Scientist: The surface this minibinder covers on a SufE family protein from Sphingomonadales combines strands, a loop and neighbouring helices.

Target: MPLLFSDLADEWDAALDSDDRYRALIEFGRRLPPMDPALKTSATKVPGCSADVWVYPLEDNGLLRFQADSNADITRGVVAAIVSLVDGQTPAAILSTPIEAQLEALGLKRHLSANRTQGVPNMIARVREAAQRLAA

Starting binder: SRAARRRRQFEEIPERYPAVSLPLELFFEVRASGEEGPEALEALKPFFRRQLSPEKFREFEAGAAEIEAIFAQ

Co-folded model of the target and the binder:
Amino acid sequence: MPLLFSDLADEWDAALDSDDRYRALIEFGRRLPPMDPALKTSATKVPGCSADVWVYPLEDNGLLRFQADSNADITRGVVAAIVSLVDGQTPAAILSTPIEAQLEALGLKRHLSANRTQGVPNMIARVREAAQRLAA
Amino acid sequence: SRAARRRRQFEEIPERYPAVSLPLELFFEVRASGEEGPEALEALKPFFRRQLSPEKFREFEAGAAEIEAIFAQ
């Protein structure tokens, strides 16, 4: 079942309070496909995150697919949100995707602690660097 | 430095094997880090055998062999 950012946004906008928003994010993160353990290395680990976060891009016929995981439920939801915006797209489409604006419009940082969002720029950078490399 | 020389030598390899540049970058980074045991590096080959077409996997193996040669020097 594809991971759609609009599904998170719909649940988030319908949430009654902060606890409902946390649940929506955790449930969204549970939809991430399992990341292969072989890919969870120091090389795929995103720096600057208080939890462990891994992101790895795979090329598939001109499209980028991303495996990702985290050892913290809310953080897994955060990286799932980022992946949902870019997964299965061309490098050019990823580079033109306004990831920061989409997360800001959702209000993610307003509802999560700084410790849970301080690594977001590095998660986005990991995704964009992969796209930049393949677009060249 | 030795690390800088190895990175410069590595940078030419994805250009020879562009279809597997991301797998080769991962292989190099895991090999260069020294933080994981040899089992982490060994696990990458079965994973990529499953994920890549047979033709791409052969290119990955060729590039990985060139990477190992860098570290043998």

How do they meet?

Colleague: All structures and binding effects here are computed, not measured. On binder helix 2, L22 touches target P57 and L134 and makes a backbone hydrogen bond to Y56, while E25, L26 and V30 meet target R133, Y56 and T41 respectively. Binder loop residue E36 hydrogen-bonds to target S42. On helix 3, F47 rests against target D36, L39 and L58, and F48 against target Y56.

Scientist: What does the first round, A19S/F48L, do?

Colleague: It is predicted to bind worse. Binder loop position 19 only grazes target E59 either way, but L48 nearly loses target Y56. Leucine may lack the ring's reach, though other contacts shift too.

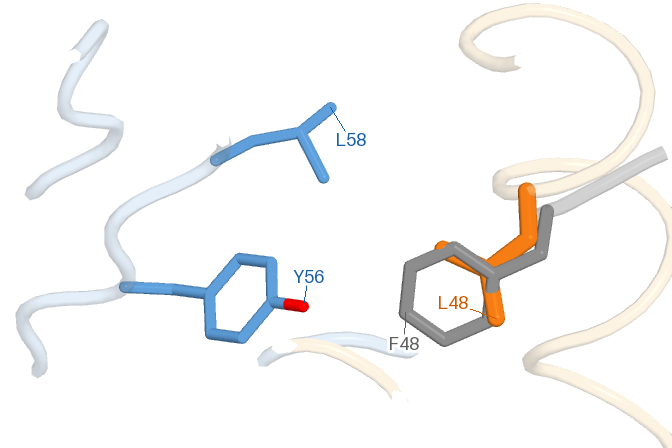
F48L beside target Y56 and L58, with the old side chain gray, the new one orange and target residues blue. Dashes in these pictures mark polar contacts in a single prediction; the description keeps to bonds found in a majority of the models.

Scientist: And E29V/F48G?

Colleague: The modelled interaction gets weaker. V29, on binder helix 2, gains packing against target A43, but G48 has no side chain to offer target Y56. Both rounds suggest that the ring at 48 matters, although neither isolates it.

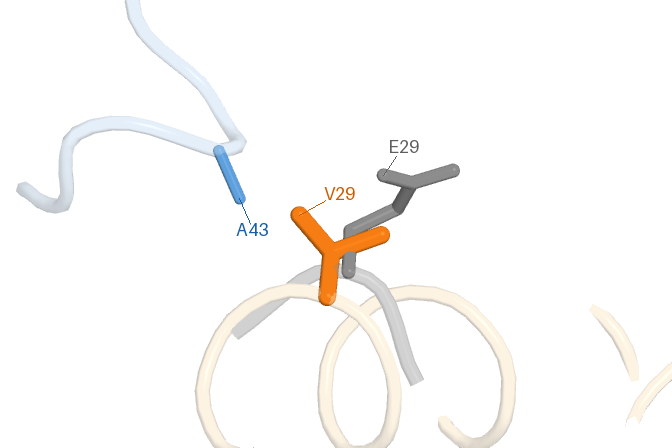
E29V beside target A43.

Scientist: What about V30L/E35L/A43W?

Colleague: A large predicted loss. The model cannot place this binder reliably, so its contacts are unknown. Binder V30 and A43 originally fit against target T41 and A38, and bulkier replacements may crowd them.

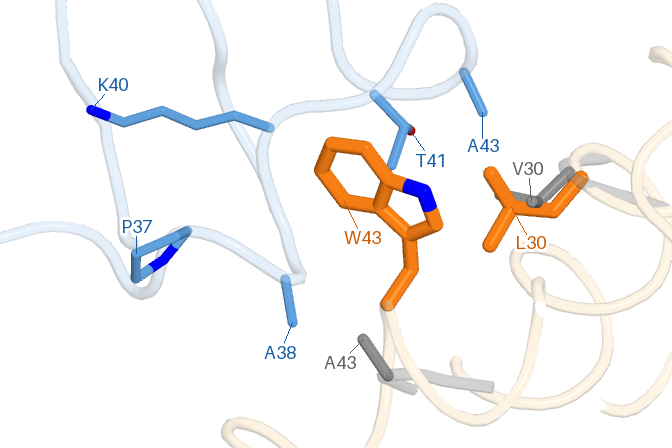
V30L/A43W overlaid on the earlier pose, near target A38 and T41.

Scientist: How does E25V/L26R/E35Y fare?

Colleague: It is far less likely to bind, by the model, and again its placement is uncertain. Valine cannot keep the salt bridge to target R133, and arginine brings charge where leucine covered target Y56. Either could hurt.

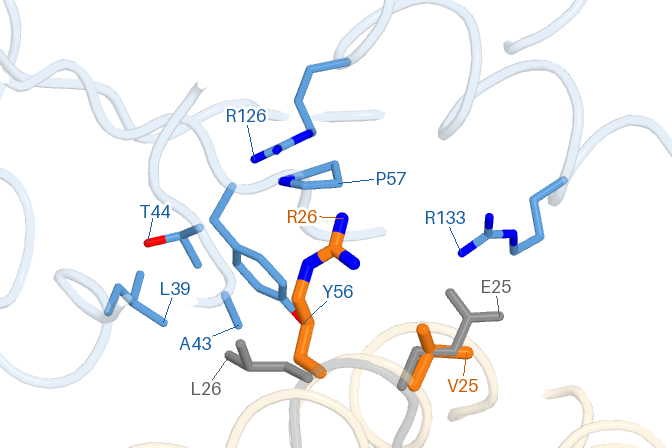
E25V/L26R overlaid on the earlier pose, near target Y56 and R133.

Scientist: Next is E11R/S21G/G63A, across helices 1, 2 and 4.

Colleague: The prediction is about the same, so the starting design remains the current lead. Binder S21 only brushes target L134, and none of the replacements holds a steady target contact.

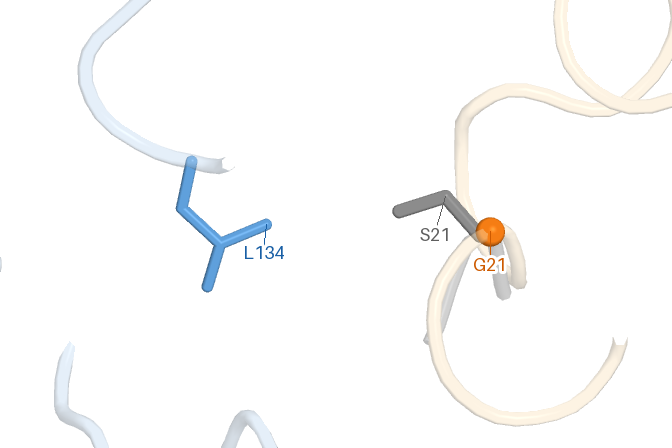
S21G beside target L134.

Scientist: What does G34P do, in the loop after helix 2?

Colleague: It is predicted to bind better and becomes the current lead. Neither residue has a lasting target contact, but neighbouring binder S33 gains a hydrogen bond to target S42. Proline restricts the backbone, so it may hold the loop in a useful shape.

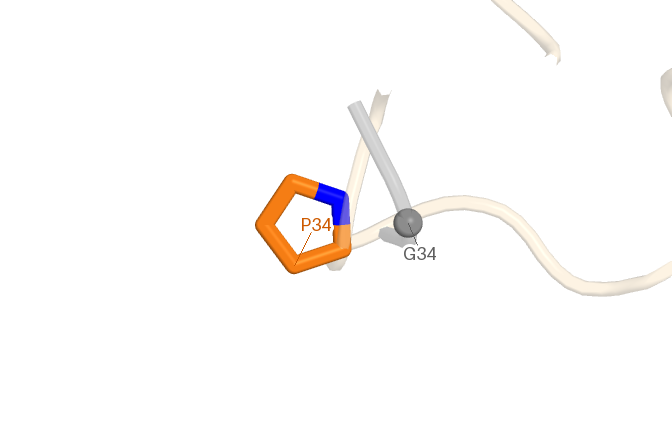
G34P, with no target residue close enough to draw.

Scientist: And L22F?

Colleague: The predicted effect is negative. Binder F22 keeps leucine's contacts and adds target L64, A130 and R133. Those contacts don't explain the loss, but they show that touching more surface need not mean fitting better.

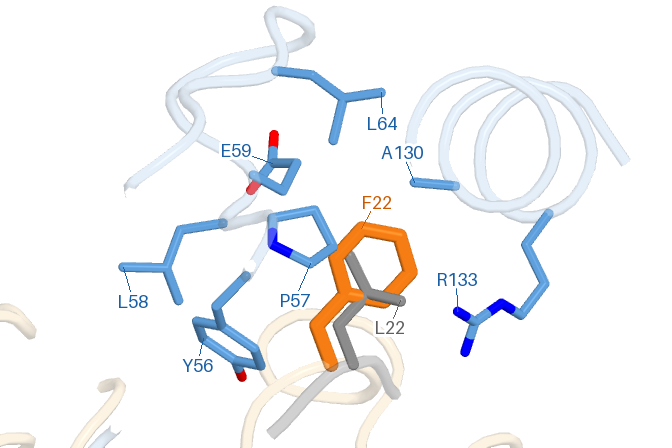
L22F among target Y56, P57, L64, A130 and R133.

Scientist: What comes of E25Y/L44M/Q51F?

Colleague: A predicted loss. Binder Y25 lies against target R133 but cannot pair with its charge. On helix 3, position 44 still skims target A38 and 51 still meets target L58. The missing salt bridge is a plausible cause, though binder E36 also loses its packing against target T41.

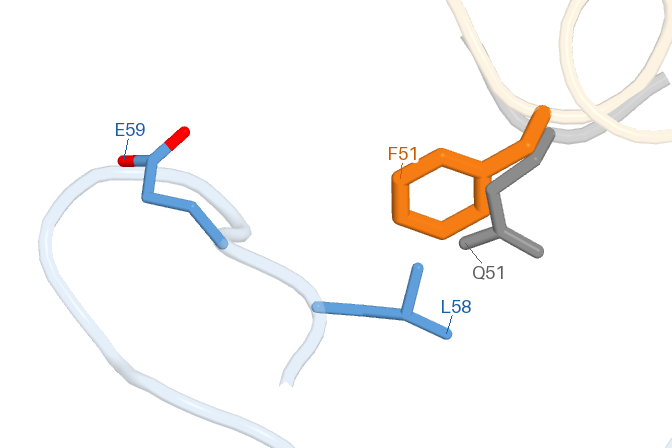
Q51F beside target L58 and E59.

Scientist: How about P46E/K56R?

Colleague: The modelled interaction gets stronger, and both mutations carry forward. R56, on binder helix 4, retains lysine's salt bridge to target E59, and binder L26 gains contact with target T44. Position 46 has no steady partner, but removing proline may stabilize helix 3. Either mutation could be responsible.

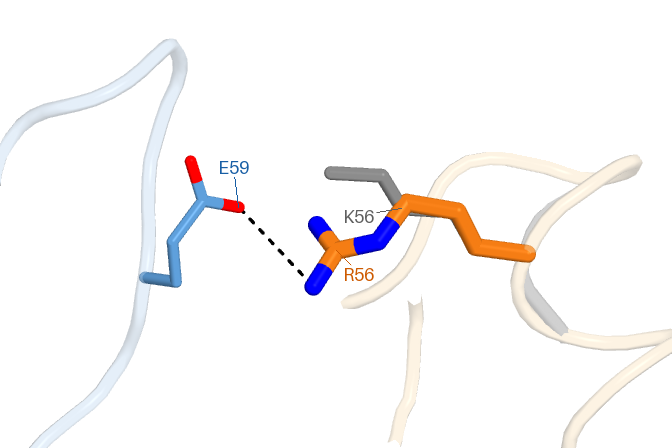
K56R beside target E59.

Scientist: Then V20H/S33N/E36D, all in loops?

Colleague: The predicted effect is neutral, and the current lead stays. Binder position 20 still has no stable contact, while N33 and D36 preserve the hydrogen bonds to target S42. The shorter acid packs against target S42 instead of T41.

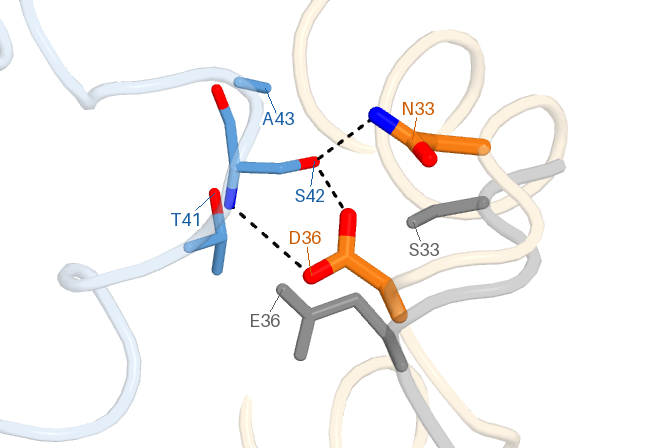
S33N/E36D near target T41, S42 and A43.

Scientist: What happens with L22F/L26H?

Colleague: It is predicted to bind far worse. Binder H26 adds contact with target L39 and a hydrogen bond to T41, but F22 loses the backbone bond to target Y56, and binder F47 leaves target L58. L22F alone cost less on an earlier lead, so polar histidine probably adds to the damage.

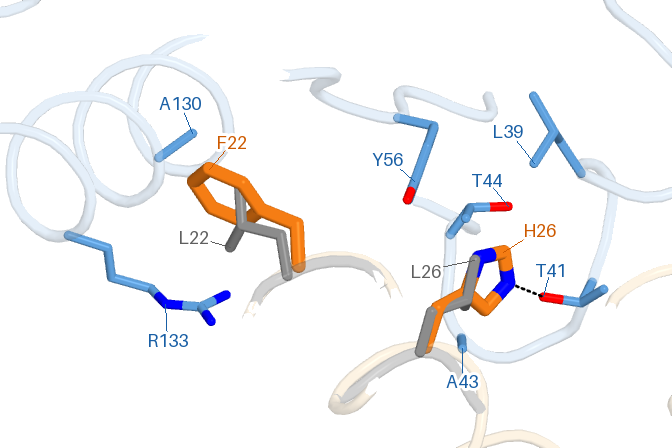
L22F/L26H near target L39, T41, Y56 and R133.

Scientist: And E25D?

Colleague: Predicted binding holds level, so E25 stays. Aspartate still forms the salt bridge to target R133, suggesting that charge matters more than length here.

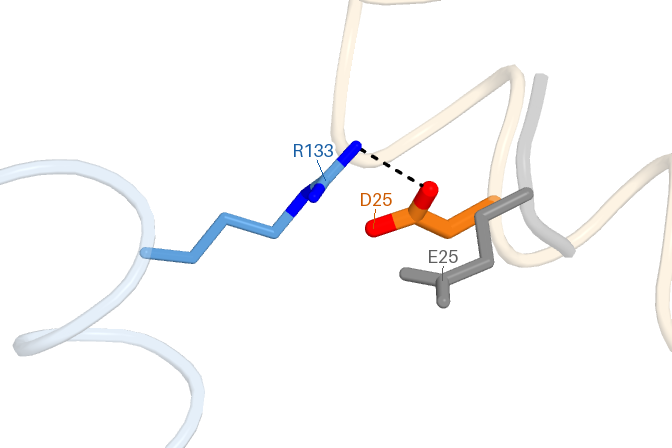
E25D beside target R133.

Scientist: What about I13T, in helix 1?

Colleague: The model sees no real change, and the mutation is dropped. Neither side chain engages the target consistently.

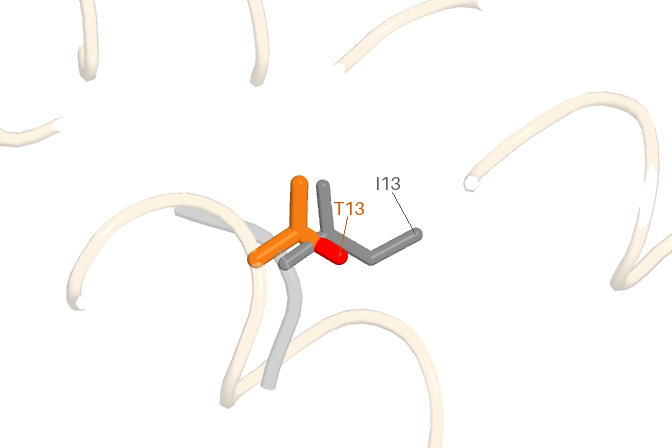
I13T, with no target residue near enough to show.

Scientist: How does E29L/E36D/A62Q do?

Colleague: A predicted gain, making this the current lead. Binder L29 settles against target A43, which glutamate hardly reached, and leucine suits that small nonpolar side chain. Binder D36 keeps the hydrogen bonds to target S42 but gives up packing against T41, while 62, on helix 4, has no steady contact. L29 seems the likeliest contributor, but it is not isolated.

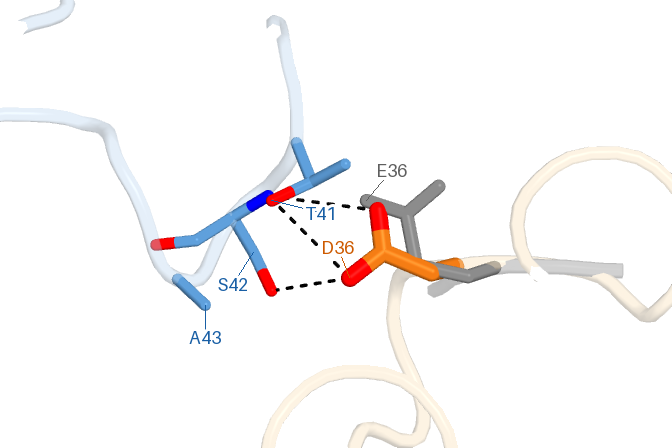
E36D near target T41, S42 and A43.

Scientist: And V30Y/D36S?

Colleague: The modelled interaction gets much weaker. Binder Y30 still meets target T41, but binder positions 33, 35 and 36 all lose their hold on target S42, and binder A43 leaves target A38. Serine may be a poor substitute for the acid, or bulky tyrosine may displace the loop.

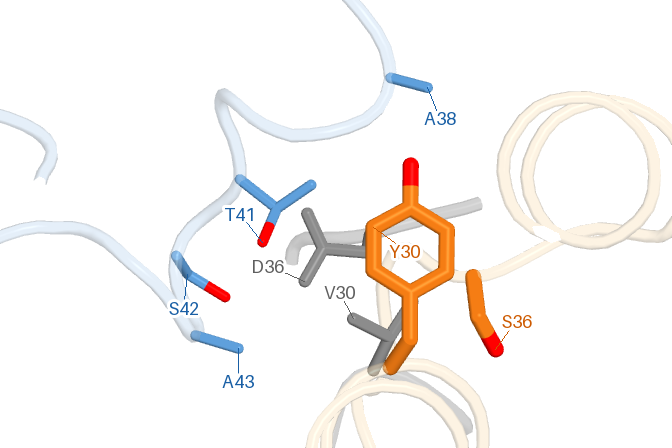
V30Y/D36S near target A38, T41 and S42.

Scientist: What does the reversal D36E do?

Colleague: Predicted binding is about the same, so the binder keeps D36. Glutamate bonds to target S42 just as aspartate does, and regains contact with T41. That points to E29L or A62Q as the source of the earlier gain.

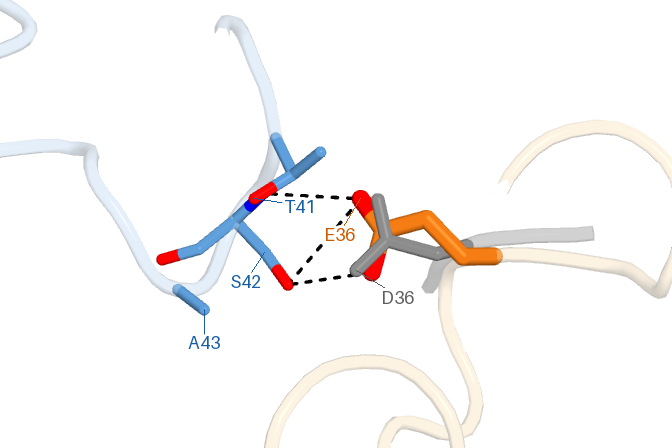
D36E near target T41, S42 and A43.

Scientist: What about L22A/F47L?

Colleague: The predicted effect is strongly negative. Binder A22 loses target P57 and L134 and the backbone bond to Y56. Binder L47 trades target L58 for A38, and the salt bridge from binder E25 to target R133 disappears. Both smaller side chains may leave nonpolar surface poorly covered.

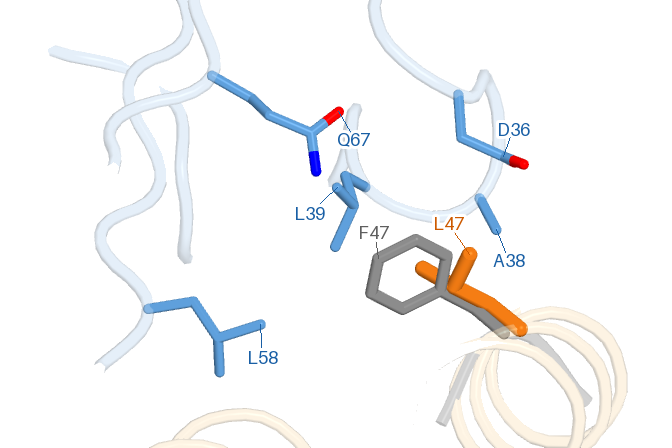
F47L among target D36, A38, L39 and L58.

Scientist: And L22I/V30S?

Colleague: By the model, it is far less likely to bind. Binder I22 keeps the backbone bond to target Y56 and contact with L134, but packs against Y56 instead of P57. Binder S30 replaces valine's packing against target T41 with a hydrogen bond. Altered branching, lost nonpolar contact or both could explain the result.

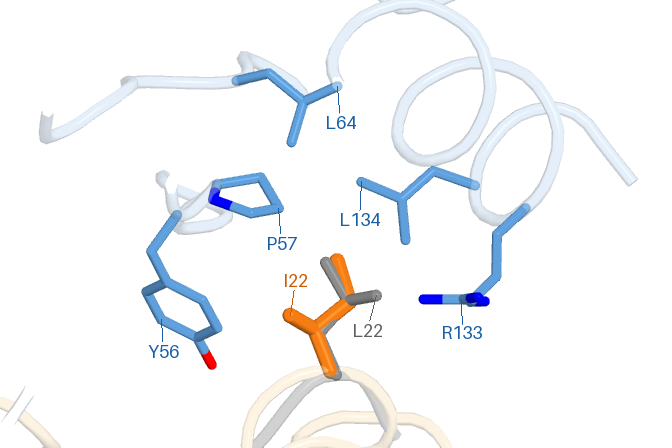
L22I among target Y56, P57 and L134.

Scientist: Which design is best overall?

Colleague: The one carrying E29L/G34P/E36D/P46E/K56R/A62Q, which is predicted to bind far better than the start.

Final binder: SRAARRRRQFEEIPERYPAVSLPLELFFLVRASPEDGPEALEALKEFFRRQLSPERFREFEQGAAEIEAIFAQ

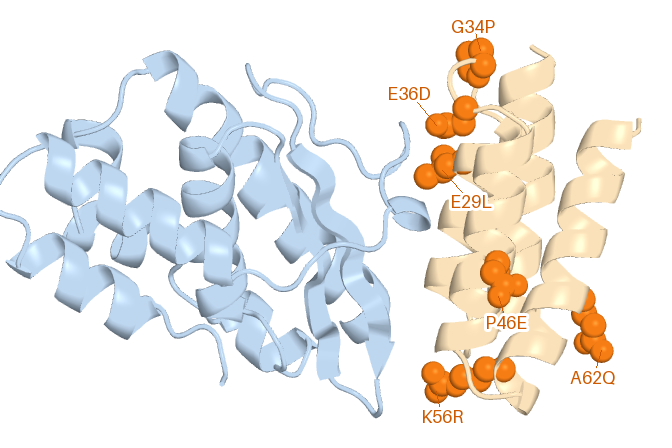
The final complex, with the target pale blue, the binder pale orange and side chains that differ from the start as orange spheres.

Scientist: So what does this target want from a binder?

Colleague: The predictions favor closely fitted nonpolar side chains: binder L22 against target P57 and L134, with its backbone bonded to Y56; L26 and F48 against target Y56; L29 against target A43; V30 against target T41; and F47 over target L39 and L58.

Around these, they favor an acid of either length at binder 25 for target R133 and at binder 36 for target S42. Proline at binder 34 appears to help a polar side chain at 33 reach that same serine. Positive charges at binder 50 and 56 pair with target D36 and E59.

They disfavor phenylalanine at binder 22. With less certainty, because the mutations came in combinations, they also disfavor alanine or isoleucine there, smaller residues at 47 or 48, polar or charged ones at 26, larger or polar ones at 30, tryptophan at 43, and removing the acid at 25 or 36.